# Reading a Helical Site on a Thioredoxin Family Protein, One Substitution at a Time

## The two sequences

The target is a thioredoxin family protein from Aliamphritea, possibly shown as only one domain: MKLRLLPLITLLTGTMISLLSWAQPAQKLALSPIGQSTEATATAENALPELLNLQQDAQIAGDRFALILVSQPDCQYCELITREILQPMQLSGKYDKKLLFRKLTIFDGSKTIIDFNGDPVDATAFASRYNSAFTPTLLFVDPNDGKVLTDKMVGINTVDLYGFYVDRAVNKARKALRYKLLASN

The binder is a 68-residue minibinder, and this is the first reference: NIDAELDYEIEKLMKKLKKNPKAYPIAQEIYDNLKDAKDDVDDDEKESYREFMKAALKTLKKLLKENQ

Predicted structure:
């Protein structure tokens, strides 16, 4: 039957799934509070999805890597690059098949995340494992095991070109991940 | 060569900026990033790299104007 595709209902469901991939595929699964907070997503205009659960991120990543912004409260440069560069990059859709954008907030009390092995870990301790307790820092890692795929980006050199430097780092990280996946077959 | 005209204009600005000790370290960092990125450009990245050259040229022009 040619009417098995109810295009309006299917398209709306598909659109809802696409919007959930911006805020995590588990947006409809907000019954899983560890994976995502819909209130935090709704109140943080131009925000990146928070890093909450690396095992969940690994499950949905496929051949994508994690781009992690290490941020902290009251970090003006973190807010600048999020608003002007990283959030526009995510919203463009250009990177949807290449990476997951994630924000890791450190120095914000005893905030914890779920580590690669499924154990809870302090967010600041996690960043310290990468020598990345300076904000803003961008990490480019395989979400399956935490392997660094290209050099981290620490601080901001030239704001007007930061997006191009991020794009270059993305291309390097994607090539490294593809090589790693081919070598591990 | 991905865009010879942009390359020429960028090189011309670098020569002018070399005469300014405050601006030149910033200009040299931009230039070094362009050259490093050029070595890694695949066929499907050529248009993105051209946009990077245009943004770098605009930034170098701004840098020159602000340090005259």
């Amino acid at each position: 039957m040619k009417l098995r595709l109810l295009p309006l209902i299917t398209l709306l469901t598909g659109t809802m799934i696409s919007l959930l991939s911006w805020a995590q595929p588990a947006q409809k699964l907000a019954l899983s509070p560890i994976g995502q907070s819909t209130e935090a997503t709704a109140t943080a205009e131009n925000a990146l999805p928070e890093l909450l659960n690396l095992q969940q991120d690994a499950q949905i990543a496929g051949d994508r890597f994690a781009l992690i912004l290490v941020s902290q409260p009251d970090c003006q440069y973190c807010e600048l690059i999020t608003r002007e560069i990283l959030q526009p990059m995510q919203l463009s859709g250009k990177y949807d098949k290449k990476l997951l954008f994630r924000k890791l907030t450190i120095f914000d009390g005893s905030k914890t995340i779920i580590d690669f092995n499924g154990d809870p870990v302090d967010a600041t301790a996690f960043a310290s494992r990468y020598n990345s307790a300076f904000t803003p820092t961008l990490l480019f890692v395989d979400p399956n095991d935490g392997k660094v795929l290209t050099d981290k980006m620490v601080g901001i050199n030239t704001v007007d070109l930061y997006g191009f430097y991020v794009d270059r780092a993305v291309n390097k990280a994607r090539k490294a991940l593809r090589y790693k996946l081919l070598a591990s077959n | 060569n991905i865009d010879a005209e942009l390359d020429y204009e960028i090189e011309k600005l670098m020569k002018k900026l070399k005469k300014n000790p405050k601006a030149y370290p910033i200009a040299q960092e931009i230039y070094d990033n362009l050259k490093d990125a050029k070595d890694d450009v695949d066929d499907d990245e050529k248009e993105s790299y051209r946009e990077f050259m245009k943004a770098a040229l605009k930034t170098l022009k701004k840098l020159l104007k602000e340090n005259q």

## The site

The binder meets a mostly helical stretch of the target. Leu161, Phe164 and Tyr165 offer greasy and aromatic surface, Arg168, Lys172 and Lys175 carry positive charge, and Asn157 sits in a loop at one end. The binder answers with helix 2, helix 3 and the loop between them. In the starting model, binder Asp36 and Asp40 pair with Arg168, Ile30 and Thr59 rest on Leu161, and Phe52 covers Phe164 and Tyr165.

Each variant is compared with the reference, meaning the best design so far; a variant that does better becomes the new reference. Structures and binding outcomes alike are computed, not measured: plausible, perhaps, but only predictions.

## Asp36Tyr, Asp40Glu and Phe52Lys

What do Asp36Tyr, Asp40Glu and Phe52Lys together do to the binder's affinity for the target?

Result: They lower it, by a large predicted margin, so the reference stays. Asp36 and Asp40, on helix 2, both form salt bridges with target Arg168, and Phe52, on helix 3, covers Phe164 and Tyr165. The variant gives no trustworthy placement, so its new contacts are unknown. A likely factor is charge: Tyr36 gives up a negative group and Lys52 adds a positive one near Arg168.

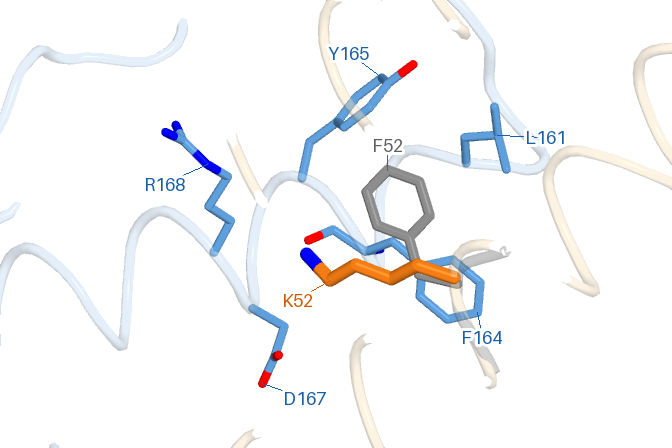
Close-up of Phe52Lys laid onto the earlier design's pose, with the old side chain gray, the new one orange, and target residues including Phe164, Tyr165 and Arg168 blue. In every panel, a dashed line is a polar contact in that particular model; the description keeps to bonds found in a majority of the models.

## Ile30Leu and Asn33Met

Report the expected binding outcome of Ile30Leu with Asn33Met relative to the reference.

Result: Likely much impaired relative to the reference, which is kept. Both positions are on helix 2. Ile30 rests on target Leu161 and Asn33 lies against Tyr165, but the model finds no reliable pose once they change. Leu30 is still greasy, so the loss of a polar side chain at 33 may matter more, though the pair is not separated.

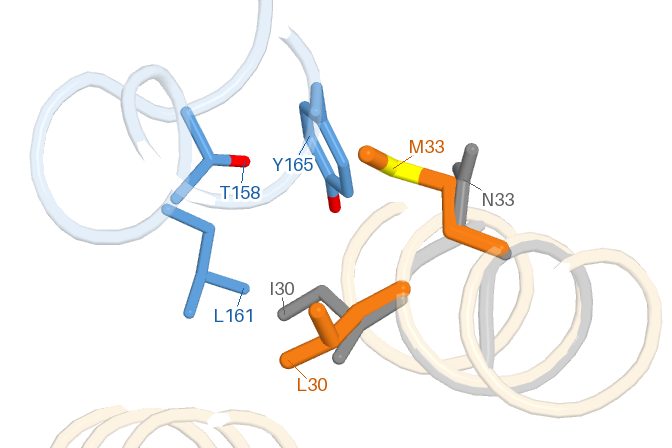
Close-up of Asn33Met and Ile30Leu laid onto the earlier design's pose, with target Thr158, Leu161 and Tyr165.

## Phe52Leu and Ala55Pro

With respect to the target, is the Phe52Leu and Ala55Pro variant predicted to be an improvement on the reference?

Result: No, a large step backward, and the reference is unchanged. On helix 3, Phe52 covers target Phe164 and Tyr165 while Ala55 sits against Phe164. The variant's placement cannot be trusted. Proline generally fits poorly within a helix, which may contribute, but Phe52Leu changes at the same time.

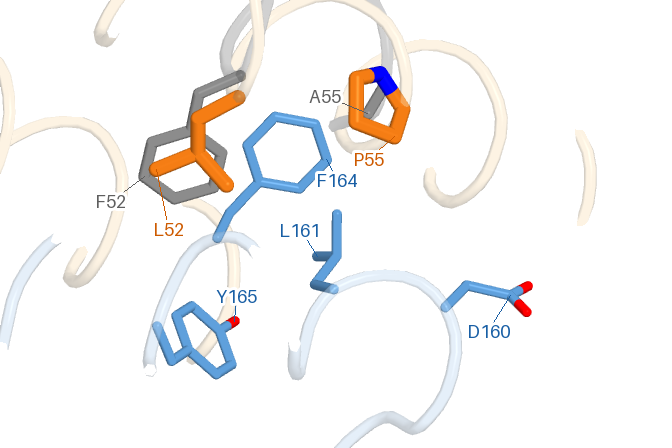
Close-up of Phe52Leu and Ala55Pro laid onto the earlier design's pose, with target Asp160, Leu161, Phe164 and Tyr165.

## Ser48Pro and Ala56Arg

Does the Ser48Pro and Ala56Arg variant represent an improvement in binding to the target?

Result: No, a marked predicted regression; the reference remains. Ser48, on helix 3, hydrogen-bonds to target Asp167, and Ala56, further along, only grazes Leu161. No dependable pose emerges for the variant. Arg56 is probably too large and too charged for a spot beside a greasy leucine.

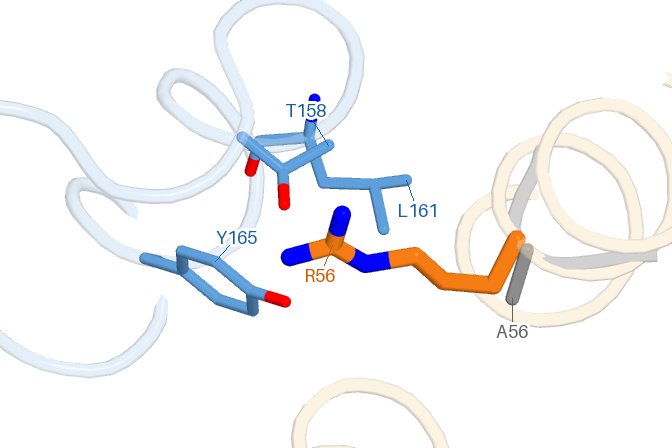
Close-up of Ala56Arg laid onto the earlier design's pose, with target Thr158, Leu161 and Tyr165.

## Asn20Ser and Thr59Val

Would Asn20Ser and Thr59Val help or hurt the interaction with the target?

Result: Help, according to the prediction, and the variant becomes the new reference. Residue 20 is in a loop with no lasting target contact before or after. On helix 3, Thr59 rests on target Leu161; Val59 keeps that contact and adds Thr158. A fully nonpolar side chain plausibly suits Leu161 better. Yet the model also loses polar links from Asp40 to Lys175, Ser48 to Asp167 and Lys62 to Asp160, so the contacts explain the gain only in part.

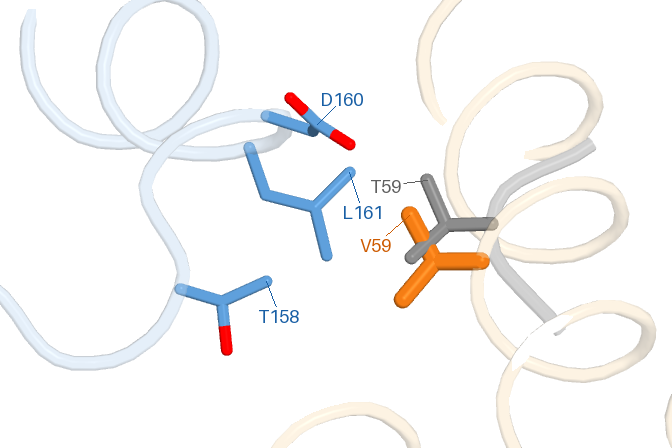
Close-up of Thr59Val, with target Thr158, Asp160 and Leu161.

## Glu29Ile, Ile30Ala and Ala37Leu

Do Glu29Ile, Ile30Ala and Ala37Leu impair binding of this binder to the target?

Result: Yes, binding is predicted to be badly impaired, and the reference holds. All three lie on helix 2. Glu29 hydrogen-bonds to target Asn157, Ile30 rests on Leu161, and Ala37 sits against Arg168, with its backbone also hydrogen-bonded there. The variant has no settled pose. One plausible cost is Ala30, which is too small to cover Leu161 as Ile30 does.

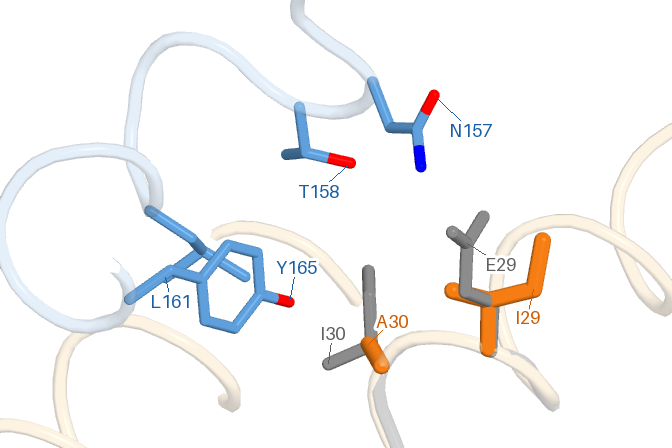
Close-up of Glu29Ile and Ile30Ala laid onto the earlier design's pose, with target Asn157, Thr158, Leu161 and Tyr165.

## Asp36Glu and Phe52Val

What does combining Asp36Glu with Phe52Val do to the binder's affinity for the target?

Result: It lowers it substantially, by prediction; the reference stands. Asp36 now pairs with both Arg168 and Lys172 of the target, and Phe52 covers Leu161, Phe164 and Tyr165. The variant yields no convincing pose. Glu36 keeps the charge, so the smaller Val52, with less surface to offer, is one possible cause; the extra length of Glu36 is another.

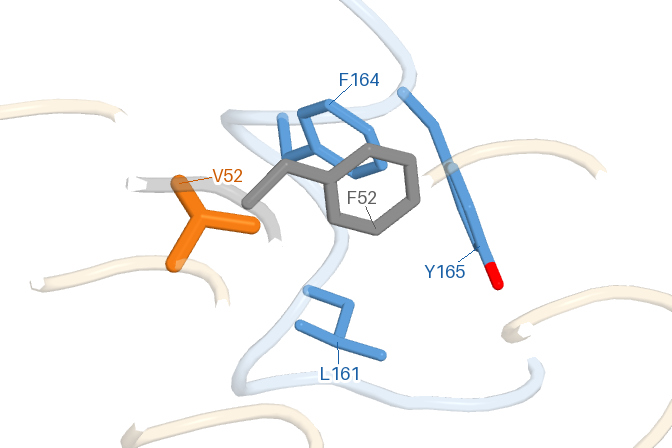
Close-up of Phe52Val, with target Leu161, Phe164 and Tyr165.

## Glu29Asp and Met53Leu

Report the expected binding outcome of Glu29Asp with Met53Leu relative to the reference.

Result: Likely improved relative to the reference, so both substitutions are carried forward. At the start of helix 2's contact surface, Asp29 keeps the hydrogen bond to target Asn157 but loses some side-chain packing there. Residue 53, on helix 3, has no steady target contact either way. Elsewhere, binder Phe52 now also lies against Arg168. Asp29 retains the polar, acidic character of Glu29, but the contacts do not show why the shorter side chain should do better.

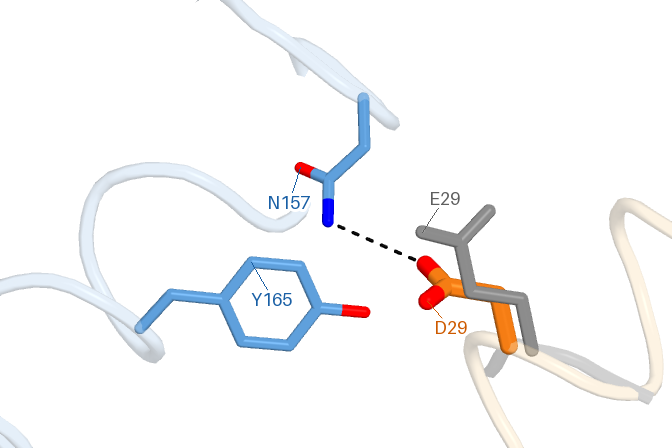
Close-up of Glu29Asp, with target Asn157 and Tyr165.

## Asp40Gln, Asp42Glu and Phe52Glu

With respect to the target, is the Asp40Gln, Asp42Glu and Phe52Glu variant predicted to be an improvement on the reference?

Result: Yes, an improvement, and it becomes the reference. Asp40, on helix 2, has only glancing contacts, whereas Gln40 lies against target Lys172. In the loop, Glu42 keeps Asp42's salt bridge with Lys175. On helix 3, Glu52 gives up Tyr165 but stays on Phe164 and forms a salt bridge with Arg168, an attraction between opposite charges that may well help. Asn33 also gains a backbone hydrogen bond to Arg168, Glu51 meets Phe164, and Ala56 meets Leu161. The three substitutions are not tested apart.

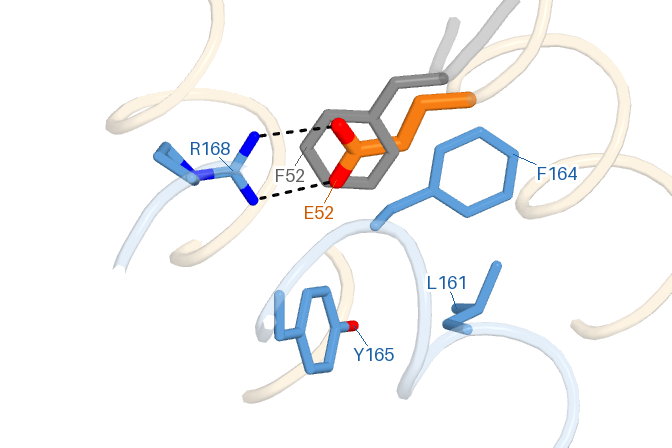
Close-up of Phe52Glu, with target Leu161, Phe164, Tyr165 and Arg168.

## Ala37Val and Ala55Asn

Does the Ala37Val and Ala55Asn variant represent an improvement in binding to the target?

Result: No, a large predicted regression; the reference is retained. Ala37 sits against target Arg168 and Ala55 against Phe164. In the variant the binder shifts: Val37 just brushes Asn171 and Asn55 just brushes Lys94. Asp29 swaps Asn157 for Tyr165, and Glu42 loses Lys175. Both new side chains are bulkier than alanine, which may be what disturbs the close fit.

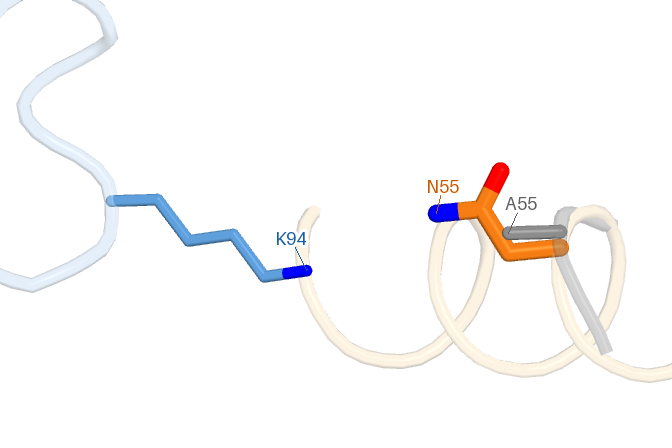
Close-up of Ala55Asn, with the old binder laid onto the new pose and target Lys94 drawn.

## Asn33Leu and Glu42Tyr

Would Asn33Leu and Glu42Tyr help or hurt the interaction with the target?

Result: Hurt, and severely, in the model's estimate; the reference does not change. Asn33, on helix 2, lies against target Tyr165 and its backbone hydrogen-bonds to Arg168. Glu42, in the loop, pairs with Lys175. The variant's pose is too uncertain to read. Tyr42 carries no negative charge for Lys175, a likely part of the loss.

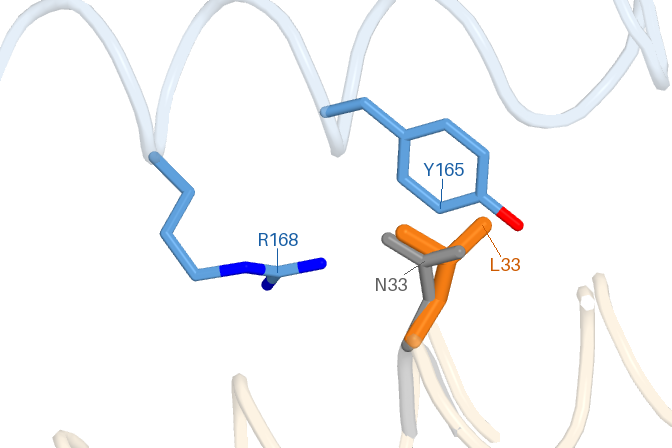
Close-up of Asn33Leu laid onto the earlier design's pose, with target Tyr165 and Arg168.

## Asp36Trp and Glu51Phe

Do Asp36Trp and Glu51Phe impair binding of this binder to the target?

Result: Yes, strongly, as predicted, and the reference is kept. Asp36, on helix 2, forms salt bridges with target Arg168 and Lys172; Glu51, on helix 3, lies against Phe164. No firm pose is found for the variant. Trp36 is large and uncharged, so it cannot replace those salt bridges.

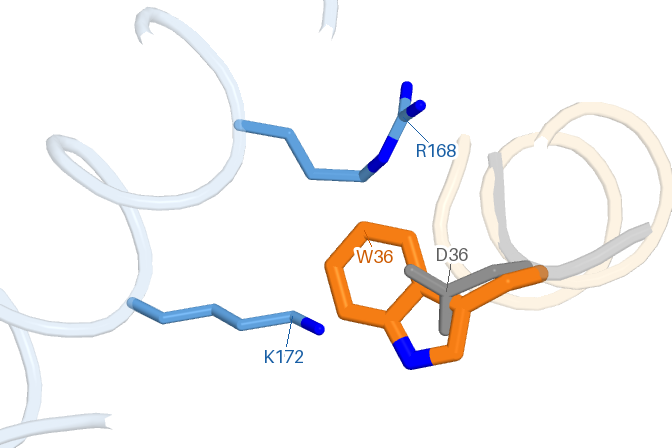
Close-up of Asp36Trp laid onto the earlier design's pose, with target Arg168 and Lys172.

## Ile26Met, Ile30Val and Asn33Phe

What do Ile26Met, Ile30Val and Asn33Phe do to the binder's affinity for the target?

Result: They lower it greatly, by prediction, leaving the reference in place. All are on helix 2: Ile26 lightly touches target Thr158, Ile30 rests on Leu161, and Asn33 meets Tyr165 and Arg168. The variant cannot be placed with confidence. Phe33 swaps a compact polar side chain for a bulky aromatic one, a plausible source of trouble, though any of the three could contribute.

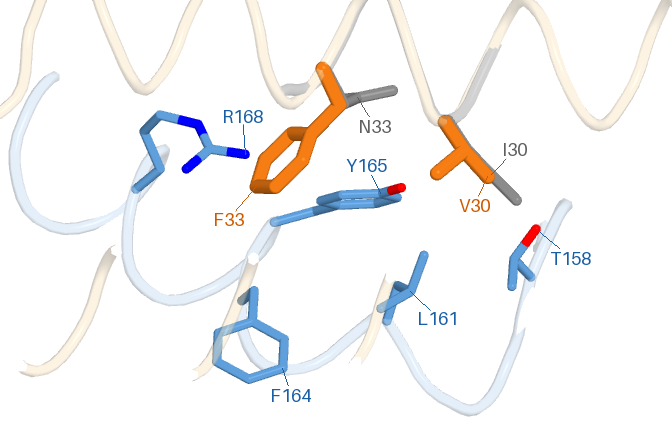
Close-up of Asn33Phe and Ile30Val laid onto the earlier design's pose, with target Thr158, Leu161, Phe164, Tyr165 and Arg168.

## Ala37Glu and Glu52Tyr

Report the expected binding outcome of Ala37Glu with Glu52Tyr relative to the reference.

Result: Likely far weaker than the reference, which stays. Glu37 gains salt bridges with target Arg168 and Lys172, and Tyr52 covers Phe164 and Tyr165. In exchange, Glu52's salt bridge with Arg168 goes, as do Asp36's and the backbone hydrogen bond from Asn33. The new acid may simply compete for an arginine already well served. Since the new contacts look reasonable, they do not fully explain so large a drop.

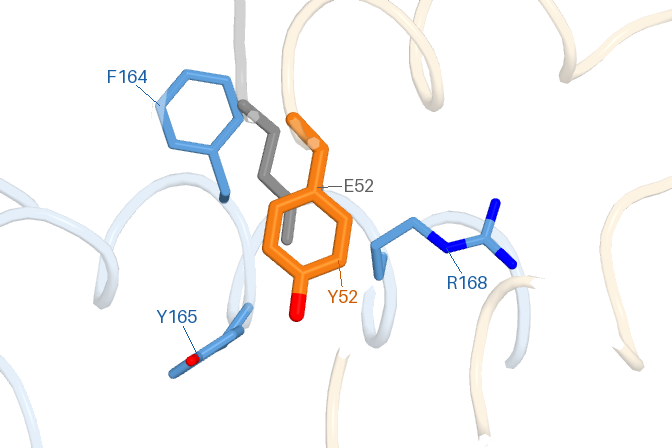
Close-up of Glu52Tyr, with target Phe164, Tyr165 and Arg168.

## Asp29Glu and Glu45Leu

With respect to the target, is the Asp29Glu and Glu45Leu variant predicted to be an improvement on the reference?

Result: No, a long step backward; the reference is unchanged. Asp29, on helix 2, hydrogen-bonds to target Asn157, and Glu45, in the loop, barely reaches Asn171. The variant has no reliable pose. Leu45 replaces a charged side chain with a greasy one in a polar, positively charged neighborhood, which may count against it.

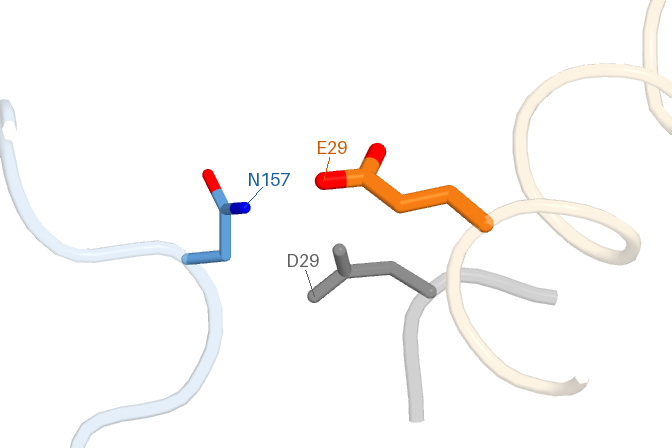
Close-up of Asp29Glu laid onto the earlier design's pose, with target Asn157.

## The final design

The best design overall is the reference set by Asp40Gln, Asp42Glu and Phe52Glu, which also carries Asn20Ser, Thr59Val, Glu29Asp and Met53Leu. It is predicted to bind far better than the starting design: NIDAELDYEIEKLMKKLKKSPKAYPIAQDIYDNLKDAKDQVEDDEKESYREELKAALKVLKKLLKENQ

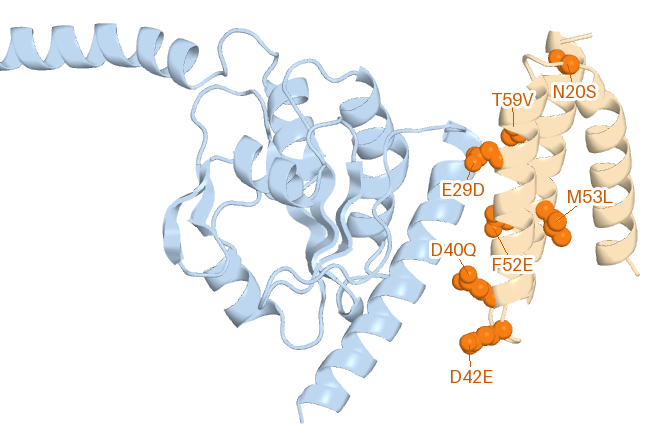
The whole final complex, with the target pale blue, the binder pale orange, and the side chains that differ from the start shown as orange spheres.

## What this target wants from a binder

The predictions favor a binder that matches each part of the site in kind. Against target Leu161 they favor nonpolar side chains: isoleucine at 30, where leucine, alanine and valine all appear in losing combinations, and valine at 59. Small alanines suit 37, 55 and 56, and every replacement tried there accompanies a large loss.

Around Arg168, Lys172 and Lys175, the predictions favor negative charge: aspartate at 36, and glutamate at 42 and 52. Position 52 tolerates the original phenylalanine, but lysine, leucine, valine and tyrosine all fall in losing variants. Glutamine at 40 sits well on Lys172. Near Tyr165, asparagine at 33 outlasts methionine, leucine and phenylalanine, and aspartate at 29 serves Asn157.

What to avoid, then, is positive charge facing Arg168, bulk in place of the alanines, and greasy side chains at 33 or 36. These lessons stay tentative, because every variant joins at least two substitutions and none isolates a single cause.